# Antibody replacements against oxidized low-density lipoprotein receptor 1

The target is the C-type lectin domain of human oxidized low-density lipoprotein receptor 1.

Target sequence: HGENCYLFSSGSFNWEKSQEKCLSLDAKLLKINSTADLDFIQQAISYSSFPFWMGLSRRNPSYPWLWEDGSPLMPHLFRVRGAVSQTYPSGTCAYIQRGAVYAENCILAAFSICQ

Starting Fv, numbered sequentially along each chain: VH: EVQLVESGGGLVQPGGSLRLSCAASGFDFSDYSMNWVRQAPGKGLEWVGEILSKDLSYTTHYAESVKGRFTISRDDSKNSLYLQMNSLKTEDTAVYYCARADVFIFRGVRYSTGFDPWGQGTTVTVSS VL: DIVMTQTPLSLSVTPGQPASISCKSSQSLSHEYYKGYLNWVLQKPGQSPQRLIYEVSNRASGVPDRFSGSGSGTDFTLKISRVEAEDVGVYYCMQFFKGITFGQGTKLEIK

Folding the sequences together gives this model.
């Protein structure tokens, strides 16, 4: 918690490329473990309308949302909105925009948050 | 360091042609959209056109004042942006800048952090 | 094309005093989900233009906090809380909602 450092990417990439970019900085895409983490991120992005990829994805609506480390999204942490019923060949990835979390096609480019 | 350097400016007669180049360094050129912006002597900035990044299919757009006469192209293997100017008019006299843009389209919405950096400019004079 | 109109076109300011530049667009520069289509650009004397403000209010790297941007819809403002000598130059607003167009520029001078 007190050692968490977040890097806000200035470059825009699809989810997979954003993951690679974070790894090149010895980091991973954002994982939100608590309401305190969520509150901090919401505050940090409050001045921006850009979408930011996070480390949450799933293959299609039949599969659970999983973080990069394979752990599931905690049930009461936040709701994923947006394209939650869509199926995409490249999978569905989560992004945060204006304090809310949404689902979208992983091939779209966006900014990202690394930690 | 991120740099853009324009070249190819000069004196040309009305109706003539000229090709400008912009050499890029210090960043992954194919990931960025590129722009030409001009400034006539004593005047403000005027956008000329853009060519989008590789991921956006190198799509081009032009200001109405140059459409049909100017062509923007890029060669990502050479980190280079080009402006081919044909049928030049005296009102095309200006300093021409290239500028980098971080452009992406997400759910039908275009996002950008604007133009950064800009080059130093190259001067084109169209005169009889 | 979207026309960007700046006022004033020229501004003469005593050092240490505030300055304010208005930029008005001929159309609203907002989507339902995104309102960041307005940038500010500074061209200092004898120099190339440089990014100053993006997404209406976000300062570019290295821009002092005495610069602030605000606005929405058709009305946008750039403010300098305390003008310094290095702030002289021409300030342009720029939109990228439909095509890309600049305002006419506002020349800032020291009185």
């Amino acid at each position: 918690h007190g050692e968490n450092c977040y890097l806000f990417s200035s470059g825009s990439f699809n989810w997979e490329k954003s993951q690679e970019k974070c790894l090149s900085l010895d980091a991973k895409l954002l994982k939100i473990n608590s309401t305190a983490d969520l509150d901090f991120i919401q505050q940090a992005i409050s001045y921006s309308s850009f979408p930011f990829w996070m480390g949450l994805s799933r293959r299609n609506p039949s599969y659970p949302w999983l973080w990069e480390d394979g752990s599931p999204l905690m049930p009461h942490l936040f709701r994923v909105r947006g394209a939650v019923s869509q199926t995409y060949p490249s999978g569905t990835c989560a992004y945060i925009q204006r304090g809310a979390v949404y689902a979208e096609n992983c091939i779209l480019a966006a900014f990202s948050i690394c930690q | 360091e991120v740099q853009l350097v324009e070249s190819g400016g000069g004196l040309v007669q009305p109706g003539g042609s000229l090709r400008l180049s912009c050499a890029a360094s210090g960043f992954d050129f194919s990931d960025y959209s590129m722009n030409w912006v001009r400034q006539a002597p004593g005047k403000g900035l005027e956008w000329v056109g853009e060519i989008l990044s590789k991921d956006l299919s190198y799509t081009t757009h032009y200001a109405e004042s140059v459409k049909g006469r100017f062509t923007i192209s890029r060669d990502d293997s050479k980190n280079s942006l080009y402006l081919q100017m044909n049928s030049l008019k005296t009102e095309d006299t200006a300093v021409y800048y290239c500028a980098r843009a971080d452009v992406f389209i997400f759910r039908g919405v275009r996002y950008s952090t604007g133009f950064d950096p800009w080059g130093q400019g190259t001067t084109v004079t169209v005169s009889s | 094309d979207i026309v960007m109109t700046q006022t004033p076109l020229s501004l003469s300011v005593t050092p240490g005093q505030p300055a304010s530049i208005s930029c008005k667009s001929s159309q609203s520069l907002s989507h339902e989900y995104y309102k960041g289509y307005l940038n500010w650009v500074l061209q200092k004397p004898g120099q190339s233009p440089q990014r100053l403000i993006y997404e209406v209010s976000n300062r570019a790297s290295g821009v002092p906090d005495r610069f602030s941007g605000s606005g929405s819809g058709t009305d946008f403002t750039l403010k300098i809380s305390r003008v310094e000598a290095e702030d002289v130059g021409v300030y342009y607003c720029m939109q990228f909602f439909k095509g890309i167009t600049f305002g006419q520029g506002t020349k800032l001078e020291i009185k």

All structures and binding effects here are computed predictions that await experimental testing.

## Round 1: heavy-chain V103Q, F104V and F106Y

In CDR-H3, V103 grazes target S12, while F104 and F106 cover a largely hydrophobic patch including target F50, P51, Y95 and F111. The variant ranks worse and is dropped. Its pose is uncertain; shrinking one side chain and adding a hydroxyl to another may disrupt packing.

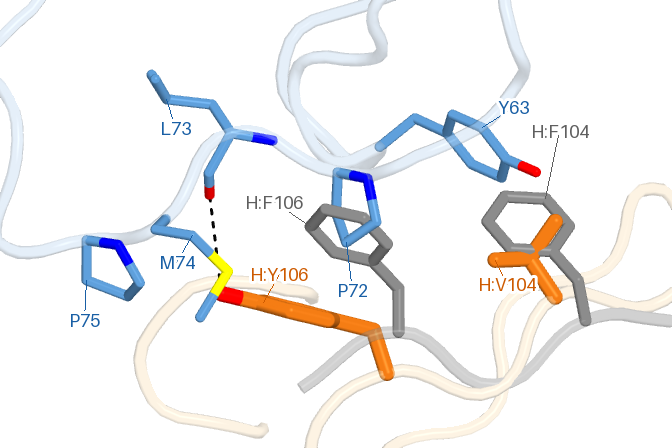
Heavy-chain F106Y and F104V, with the old binder overlaid on the new pose: old side chains gray, new ones orange, and target Y63 and P72–P75 blue. In every panel, a dashed line is a polar contact in that particular model; the discussion ignores those that don't recur across predictions.

## Round 2: heavy-chain R107Y; light-chain N58M

Heavy-chain R107 forms a salt bridge with target E104, and light-chain N58, in CDR-L2, brushes target Y47. A weaker binder is expected, so the parent sequence stays. No reliable pose emerges, though losing the positive charge is a plausible cost.

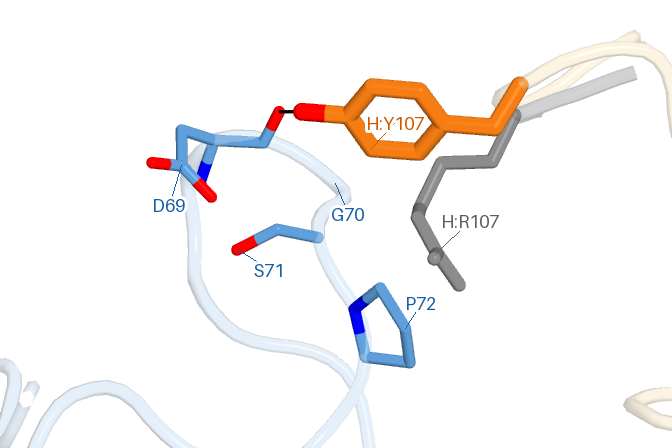
Heavy-chain R107Y near target D69–P72, with the old binder overlaid on the new pose.

## Round 3: heavy-chain D102N; light-chain K35E and N58G

Heavy-chain D102 rests against target F111. Light-chain K35, in CDR-L1, has no lasting contact, and N58 grazes target Y47. This design ranks better and becomes the parent sequence.

Heavy-chain N102 adds hydrogen bonds to target S12 and the S10 backbone. Light-chain E35 just reaches target R98, where an acid probably suits better than lysine, but the replacements' separate contributions are unknown.

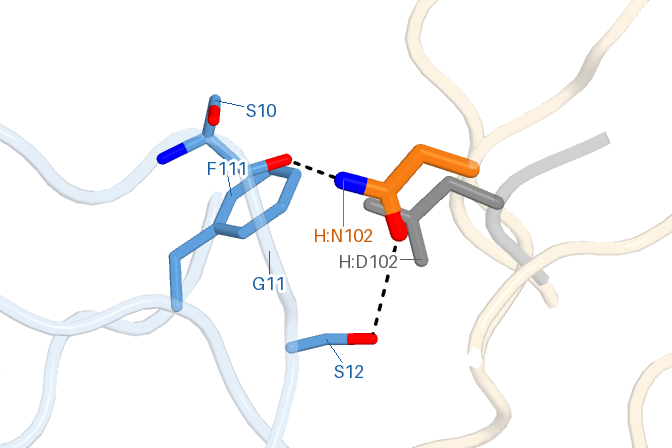
Heavy-chain D102N beside target S10, G11, S12 and F111.

## Round 4: heavy-chain N102M; light-chain Y34N

Heavy-chain N102 hydrogen-bonds to target S10 and S12, and light-chain Y34 lies against target S49. The result is expected to be a stronger binder, and both replacements carry forward.

Heavy-chain M102 gives up those bonds but still touches target F111, while light-chain N34 retains target S49. Heavy-chain F104 regains packing against target F50, so better seating of neighbouring residues may compensate.

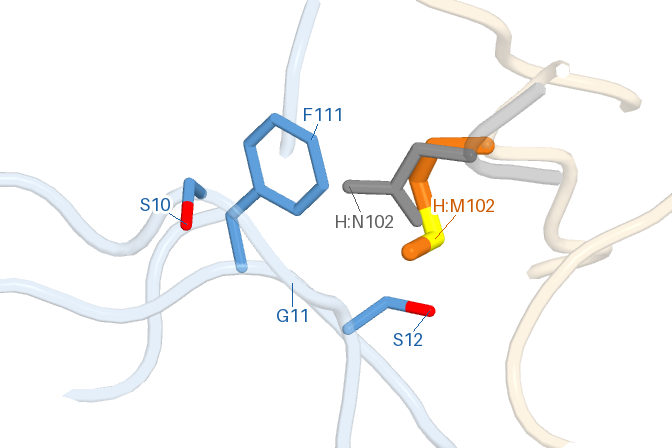
Heavy-chain N102M beside target S10, G11, S12 and F111.

## Round 5: heavy-chain D31E; light-chain E35P

Heavy-chain D31, in CDR-H1, skims target F13. Light-chain E35 now forms a salt bridge with target R98 and bonds through its backbone to target S49. The pair ranks worse and is discarded. Heavy-chain E31 sits against target F13, but proline loses both polar interactions, which probably outweighs that gain.

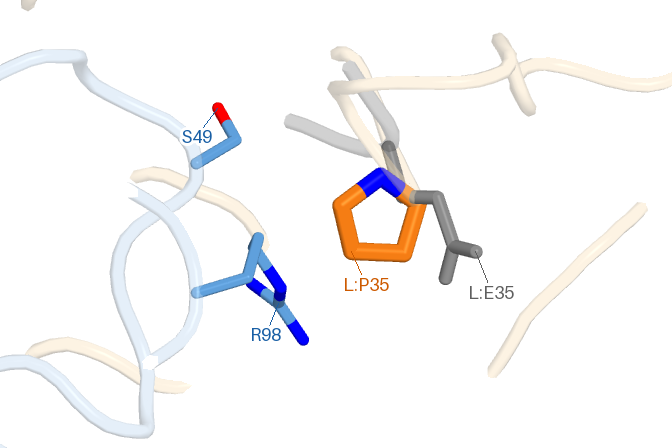
Light-chain E35P with target S49 and R98.

## Round 6: heavy-chain F106Q and T113Y; light-chain E55W

Heavy-chain F106 nestles among target P51, Y95 and L108, and heavy-chain T113 meets target F50 and F111. Light-chain E55 hydrogen-bonds to target S48 and the S49 backbone. This variant is expected to be a far weaker binder and is dropped. It cannot be placed reliably; lost ring packing and added bulk are both possible causes.

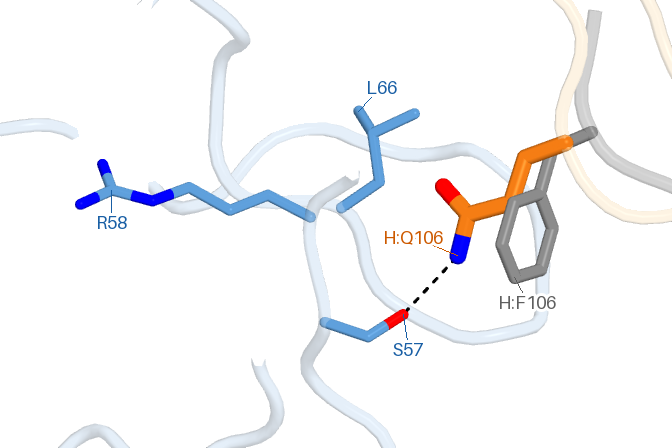
Heavy-chain F106Q near target S57, R58 and L66, with the old binder overlaid on the new pose.

## Round 7: heavy-chain M102D; light-chain H31N and G58N

Heavy-chain M102 contacts target F111. Light-chain H31 has no stable partner, and G58 brushes target Y47. The design ranks worse, leaving the parent sequence unchanged. Heavy-chain D102 bonds to target S12, but light-chain Y54 loses its bond to target Y47. Placing a charge beside target F111 may also be costly.

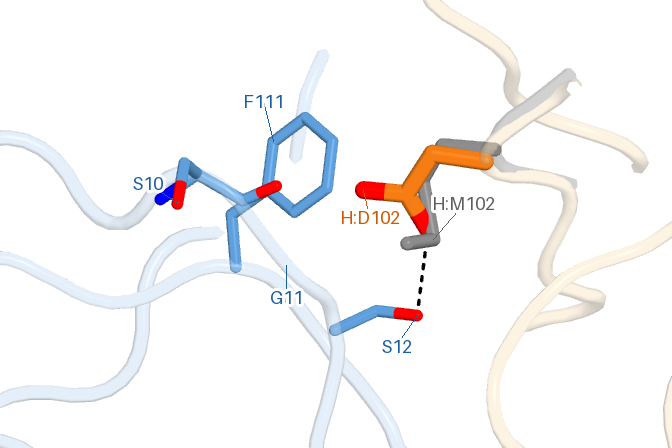
Heavy-chain M102D beside target S10, G11, S12 and F111.

## Round 8: light-chain Y33H, Y54L and E55Y

The light-chain Y33 backbone bonds to target Q97, framework Y54 to target Y47, and E55 to target S48 and S49. Predicted binding is weaker, and none is kept. The light-chain H33 backbone now bonds to target R98, L54 loses contact, and Y55 offers only packing. The missing hydrogen bonds likely matter.

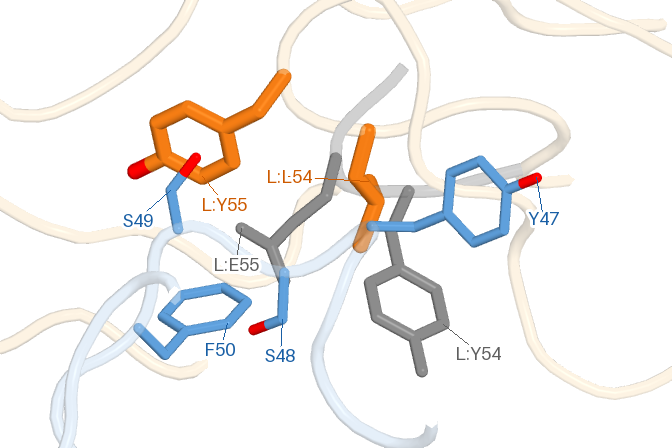
Light-chain E55Y and Y54L along target Y47–F50.

## Round 9: heavy-chain F106V; light-chain E55N

Heavy-chain F106 spans target P51, Y95 and L108, while light-chain E55 engages target S48–F50. The pair ranks far worse and is discarded. The pose is unresolved, but both shorter side chains may fail to reach their partners.

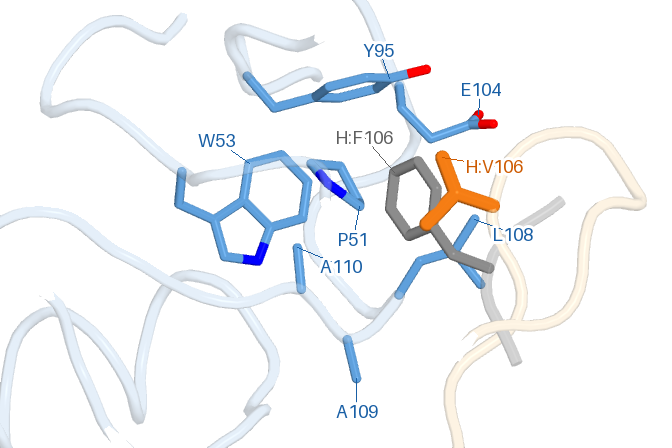
Heavy-chain F106V among target P51, W53, Y95 and L108.

## Round 10: heavy-chain R107T; light-chain E35Q

Heavy-chain R107 pairs with target E104, and light-chain E35 with target R98. The neutral replacements are expected to give a weaker binder and are dropped. Heavy-chain T107 still touches target E104 and light-chain Q35 keeps its backbone bond to target S49, but both salt bridges vanish, suggesting that charge pairing helps.

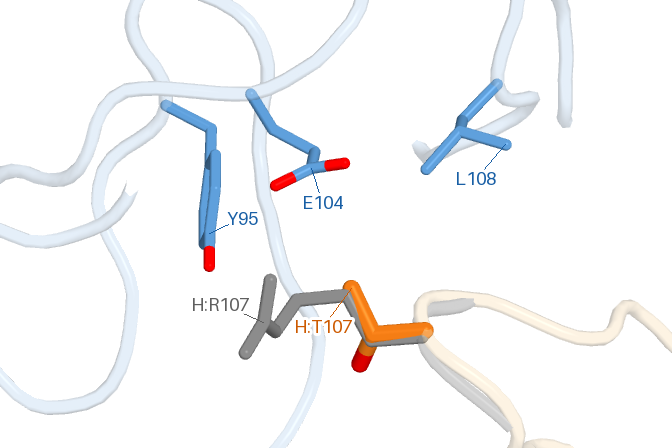
Heavy-chain R107T with target Y95, E104 and L108.

## Round 11: light-chain N34Y, E35K and G58N

These replacements restore the starting light chain where it meets target S49, R98 and, faintly, Y47. The reversion ranks far worse, so the parent sequence stands.

Light-chain Y34 adds packing against target F50, but K35 loses target R98, plausibly through charge repulsion. The heavy-chain R107 salt bridge also disappears. This supports light-chain N34, E35 and G58 as a group.

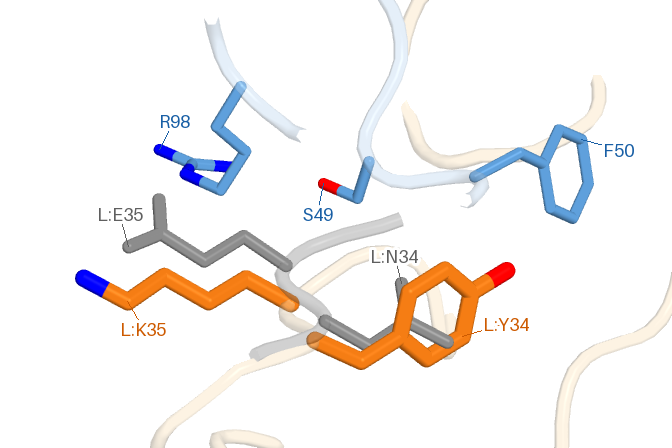
Light-chain N34Y and E35K with target S49, F50 and R98.

## Round 12: heavy-chain M102T, F104L and I105M

In CDR-H3, M102 touches target F111, F104 covers a surface including target F50, P51 and F111, and I105 grazes target A109. This combination ranks better and becomes the parent sequence.

Heavy-chain T102 bonds to the target S10 backbone and packs against target G11 and F111. Heavy-chain L104 trades target F50 for A109, and heavy-chain M105 makes no persistent contact. In CDR-H1, D28 and D31 gain salt bridges to target K21 and K17, respectively. Smaller side chains may let the heavy chain settle nearer that helix.

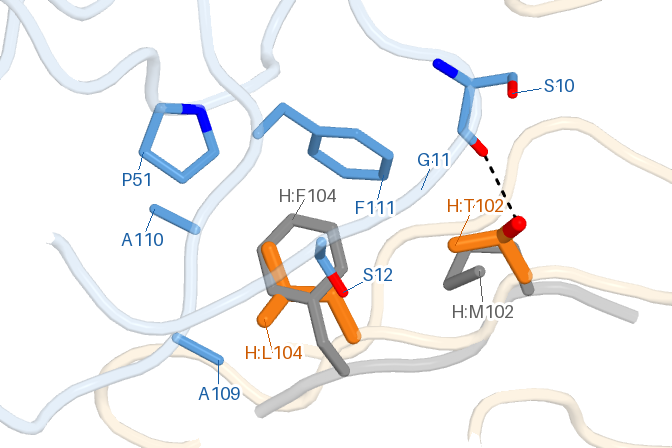
Heavy-chain F104L and M102T with target S10–S12, P51 and A109–F111.

## Round 13: heavy-chain D31I, R107L and T113I

Heavy-chain D31 and R107 pair with target K17 and E104, and heavy-chain T113 meets target F50 and F111. The more hydrophobic design is expected to be a weaker binder and is dropped. Each new side chain packs against the target, but the salt bridges to target K17, K21 and E104 are lost, probably the greater effect.

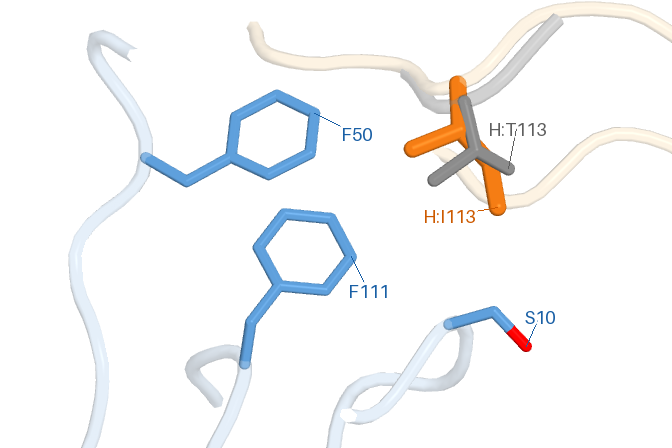
Heavy-chain T113I with target S10, F50 and F111.

## Round 14: heavy-chain F106A and Y111F; light-chain E55F

Heavy-chain F106 and Y111 both contact target P51, with the tyrosine also bonding to target Q97. Light-chain E55 bonds to target S48 and S49. The variant ranks far worse and is discarded. No dependable pose is found; removing a ring and hydrogen-bonding groups together could explain the decline.

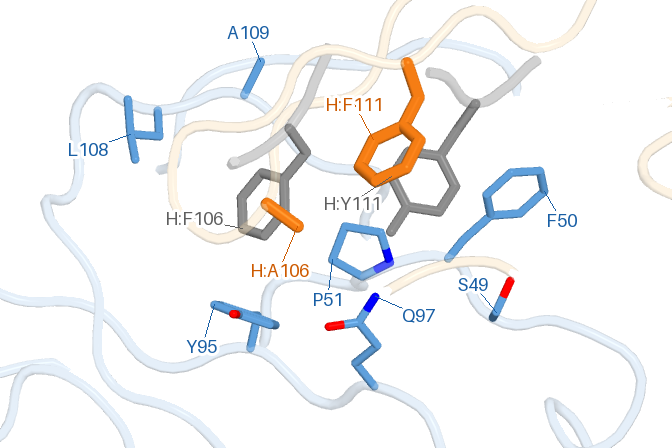
Heavy-chain F106A and Y111F with target S49–P51, Y95 and Q97.

## Round 15: light-chain E55Q and S57M

Light-chain E55 bonds to target S48 and S49, while light-chain S57 skims target Y47. Weaker binding is expected, and the parent sequence remains. Methionine packs against target Y47, and glutamine keeps the bond to the target S49 backbone but loses that to S48. The serine hydroxyl may prefer a charged acceptor.

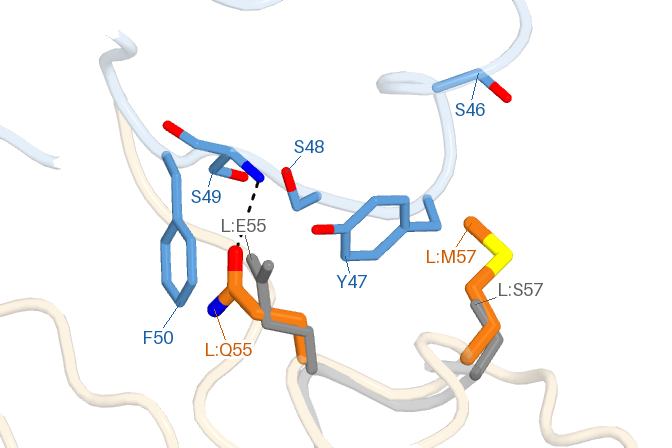
Light-chain E55Q and S57M along target S46–F50.

## Round 16: heavy-chain F106V and R107N; light-chain E55N

Heavy-chain F106 fills the patch around target P51, heavy-chain R107 pairs with target E104, and light-chain E55 holds target S48–F50. Shortening them all ranks far worse, and nothing carries forward. The binding geometry is uncertain, so lost packing and polar contacts are only a likely explanation.

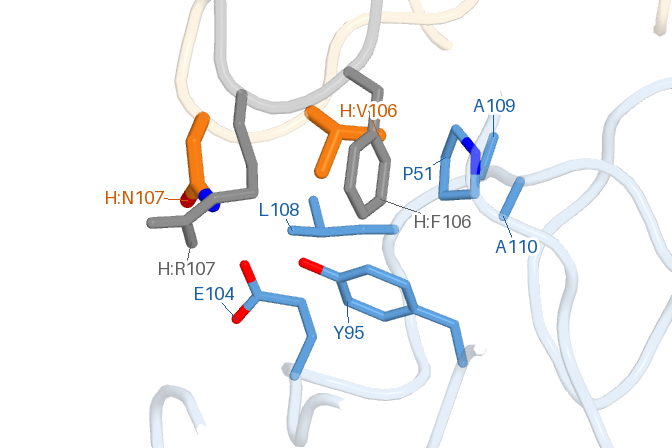
Heavy-chain F106V and R107N with target P51, Y95, E104 and L108.

## Round 17: heavy-chain F106Q and T113Y; light-chain S57V

Heavy-chain F106 contacts target P51, Y95, L108 and A110, and heavy-chain T113 meets target F50 and F111. Light-chain S57 grazes target Y47. A far weaker binder is expected, and the design is dropped.

Tyrosine and valine add packing. Glutamine bonds to the target A109 backbone but packs only against P51, suggesting that an amide poorly replaces the ring. Salt bridges to target K21 and E104 also go.

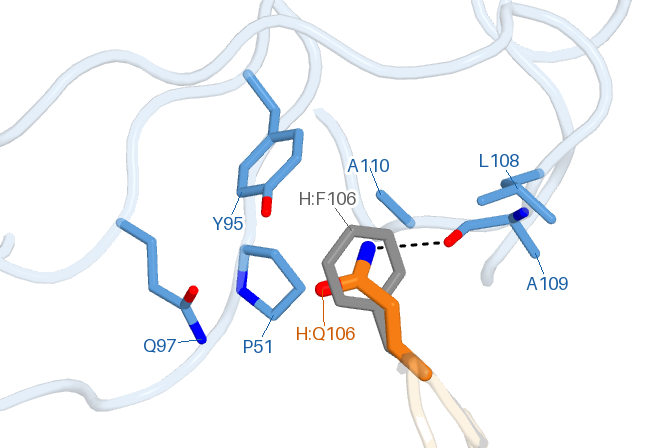
Heavy-chain F106Q with target P51, Y95, Q97 and L108–A110.

## Round 18: heavy-chain T102N, L104F and F106M

Heavy-chain T102 bonds to the target S10 backbone, while heavy-chain L104 and F106 share target P51 and A110. The combination ranks far worse and is discarded.

Asparagine bonds to target S12 instead, and phenylalanine and methionine both pack broadly. The CDR-H1 salt bridges disappear, which may contribute, although the local contacts do not explain so large a drop.

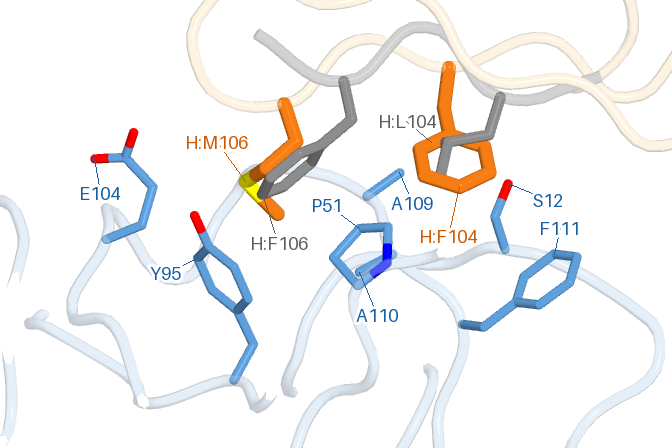
Heavy-chain L104F and F106M with target S12, P51, Y95 and A109–F111.

## The resulting design

The round 12 design is the best overall and ranks far better than the start, with moderate confidence in its predicted interface. It carries heavy-chain D102T, F104L and I105M, and light-chain Y34N, K35E and N58G.

Final sequence: VH: EVQLVESGGGLVQPGGSLRLSCAASGFDFSDYSMNWVRQAPGKGLEWVGEILSKDLSYTTHYAESVKGRFTISRDDSKNSLYLQMNSLKTEDTAVYYCARATVLMFRGVRYSTGFDPWGQGTTVTVSS VL: DIVMTQTPLSLSVTPGQPASISCKSSQSLSHEYNEGYLNWVLQKPGQSPQRLIYEVSGRASGVPDRFSGSGSGTDFTLKISRVEAEDVGVYYCMQFFKGITFGQGTKLEIK

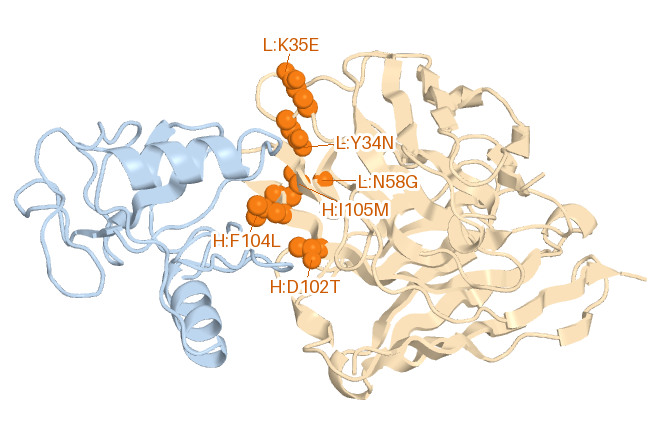
The final complex, with the target pale blue, the binder pale orange and side chains that differ from the start as orange spheres.

## What the predictions favor

Replacements always come in groups here, so preferences at single positions are inferences.

At the centre, the predictions favor hydrophobic CDR-H3 side chains against target P51, Y95 and L108–F111: phenylalanine at heavy-chain 106, with leucine at 104 and an uncharged residue such as threonine at 102. Heavy-chain Y111 and T113 cover target F50.

Around that patch, they favor matched polar partners. Heavy-chain D28, D31 and R107 pair with target K21, K17 and E104. Light-chain Y54 and E55 hydrogen-bond to the target Y47–S49 loop. Light-chain N34, E35 and G58 are favored together, although the salt bridge to target R98 is absent from the final model.

The predictions argue against replacing heavy-chain F106, heavy-chain R107 or light-chain E55, since every design that does so ranks worse. They also disfavor trading peripheral salt bridges for extra hydrophobic contact.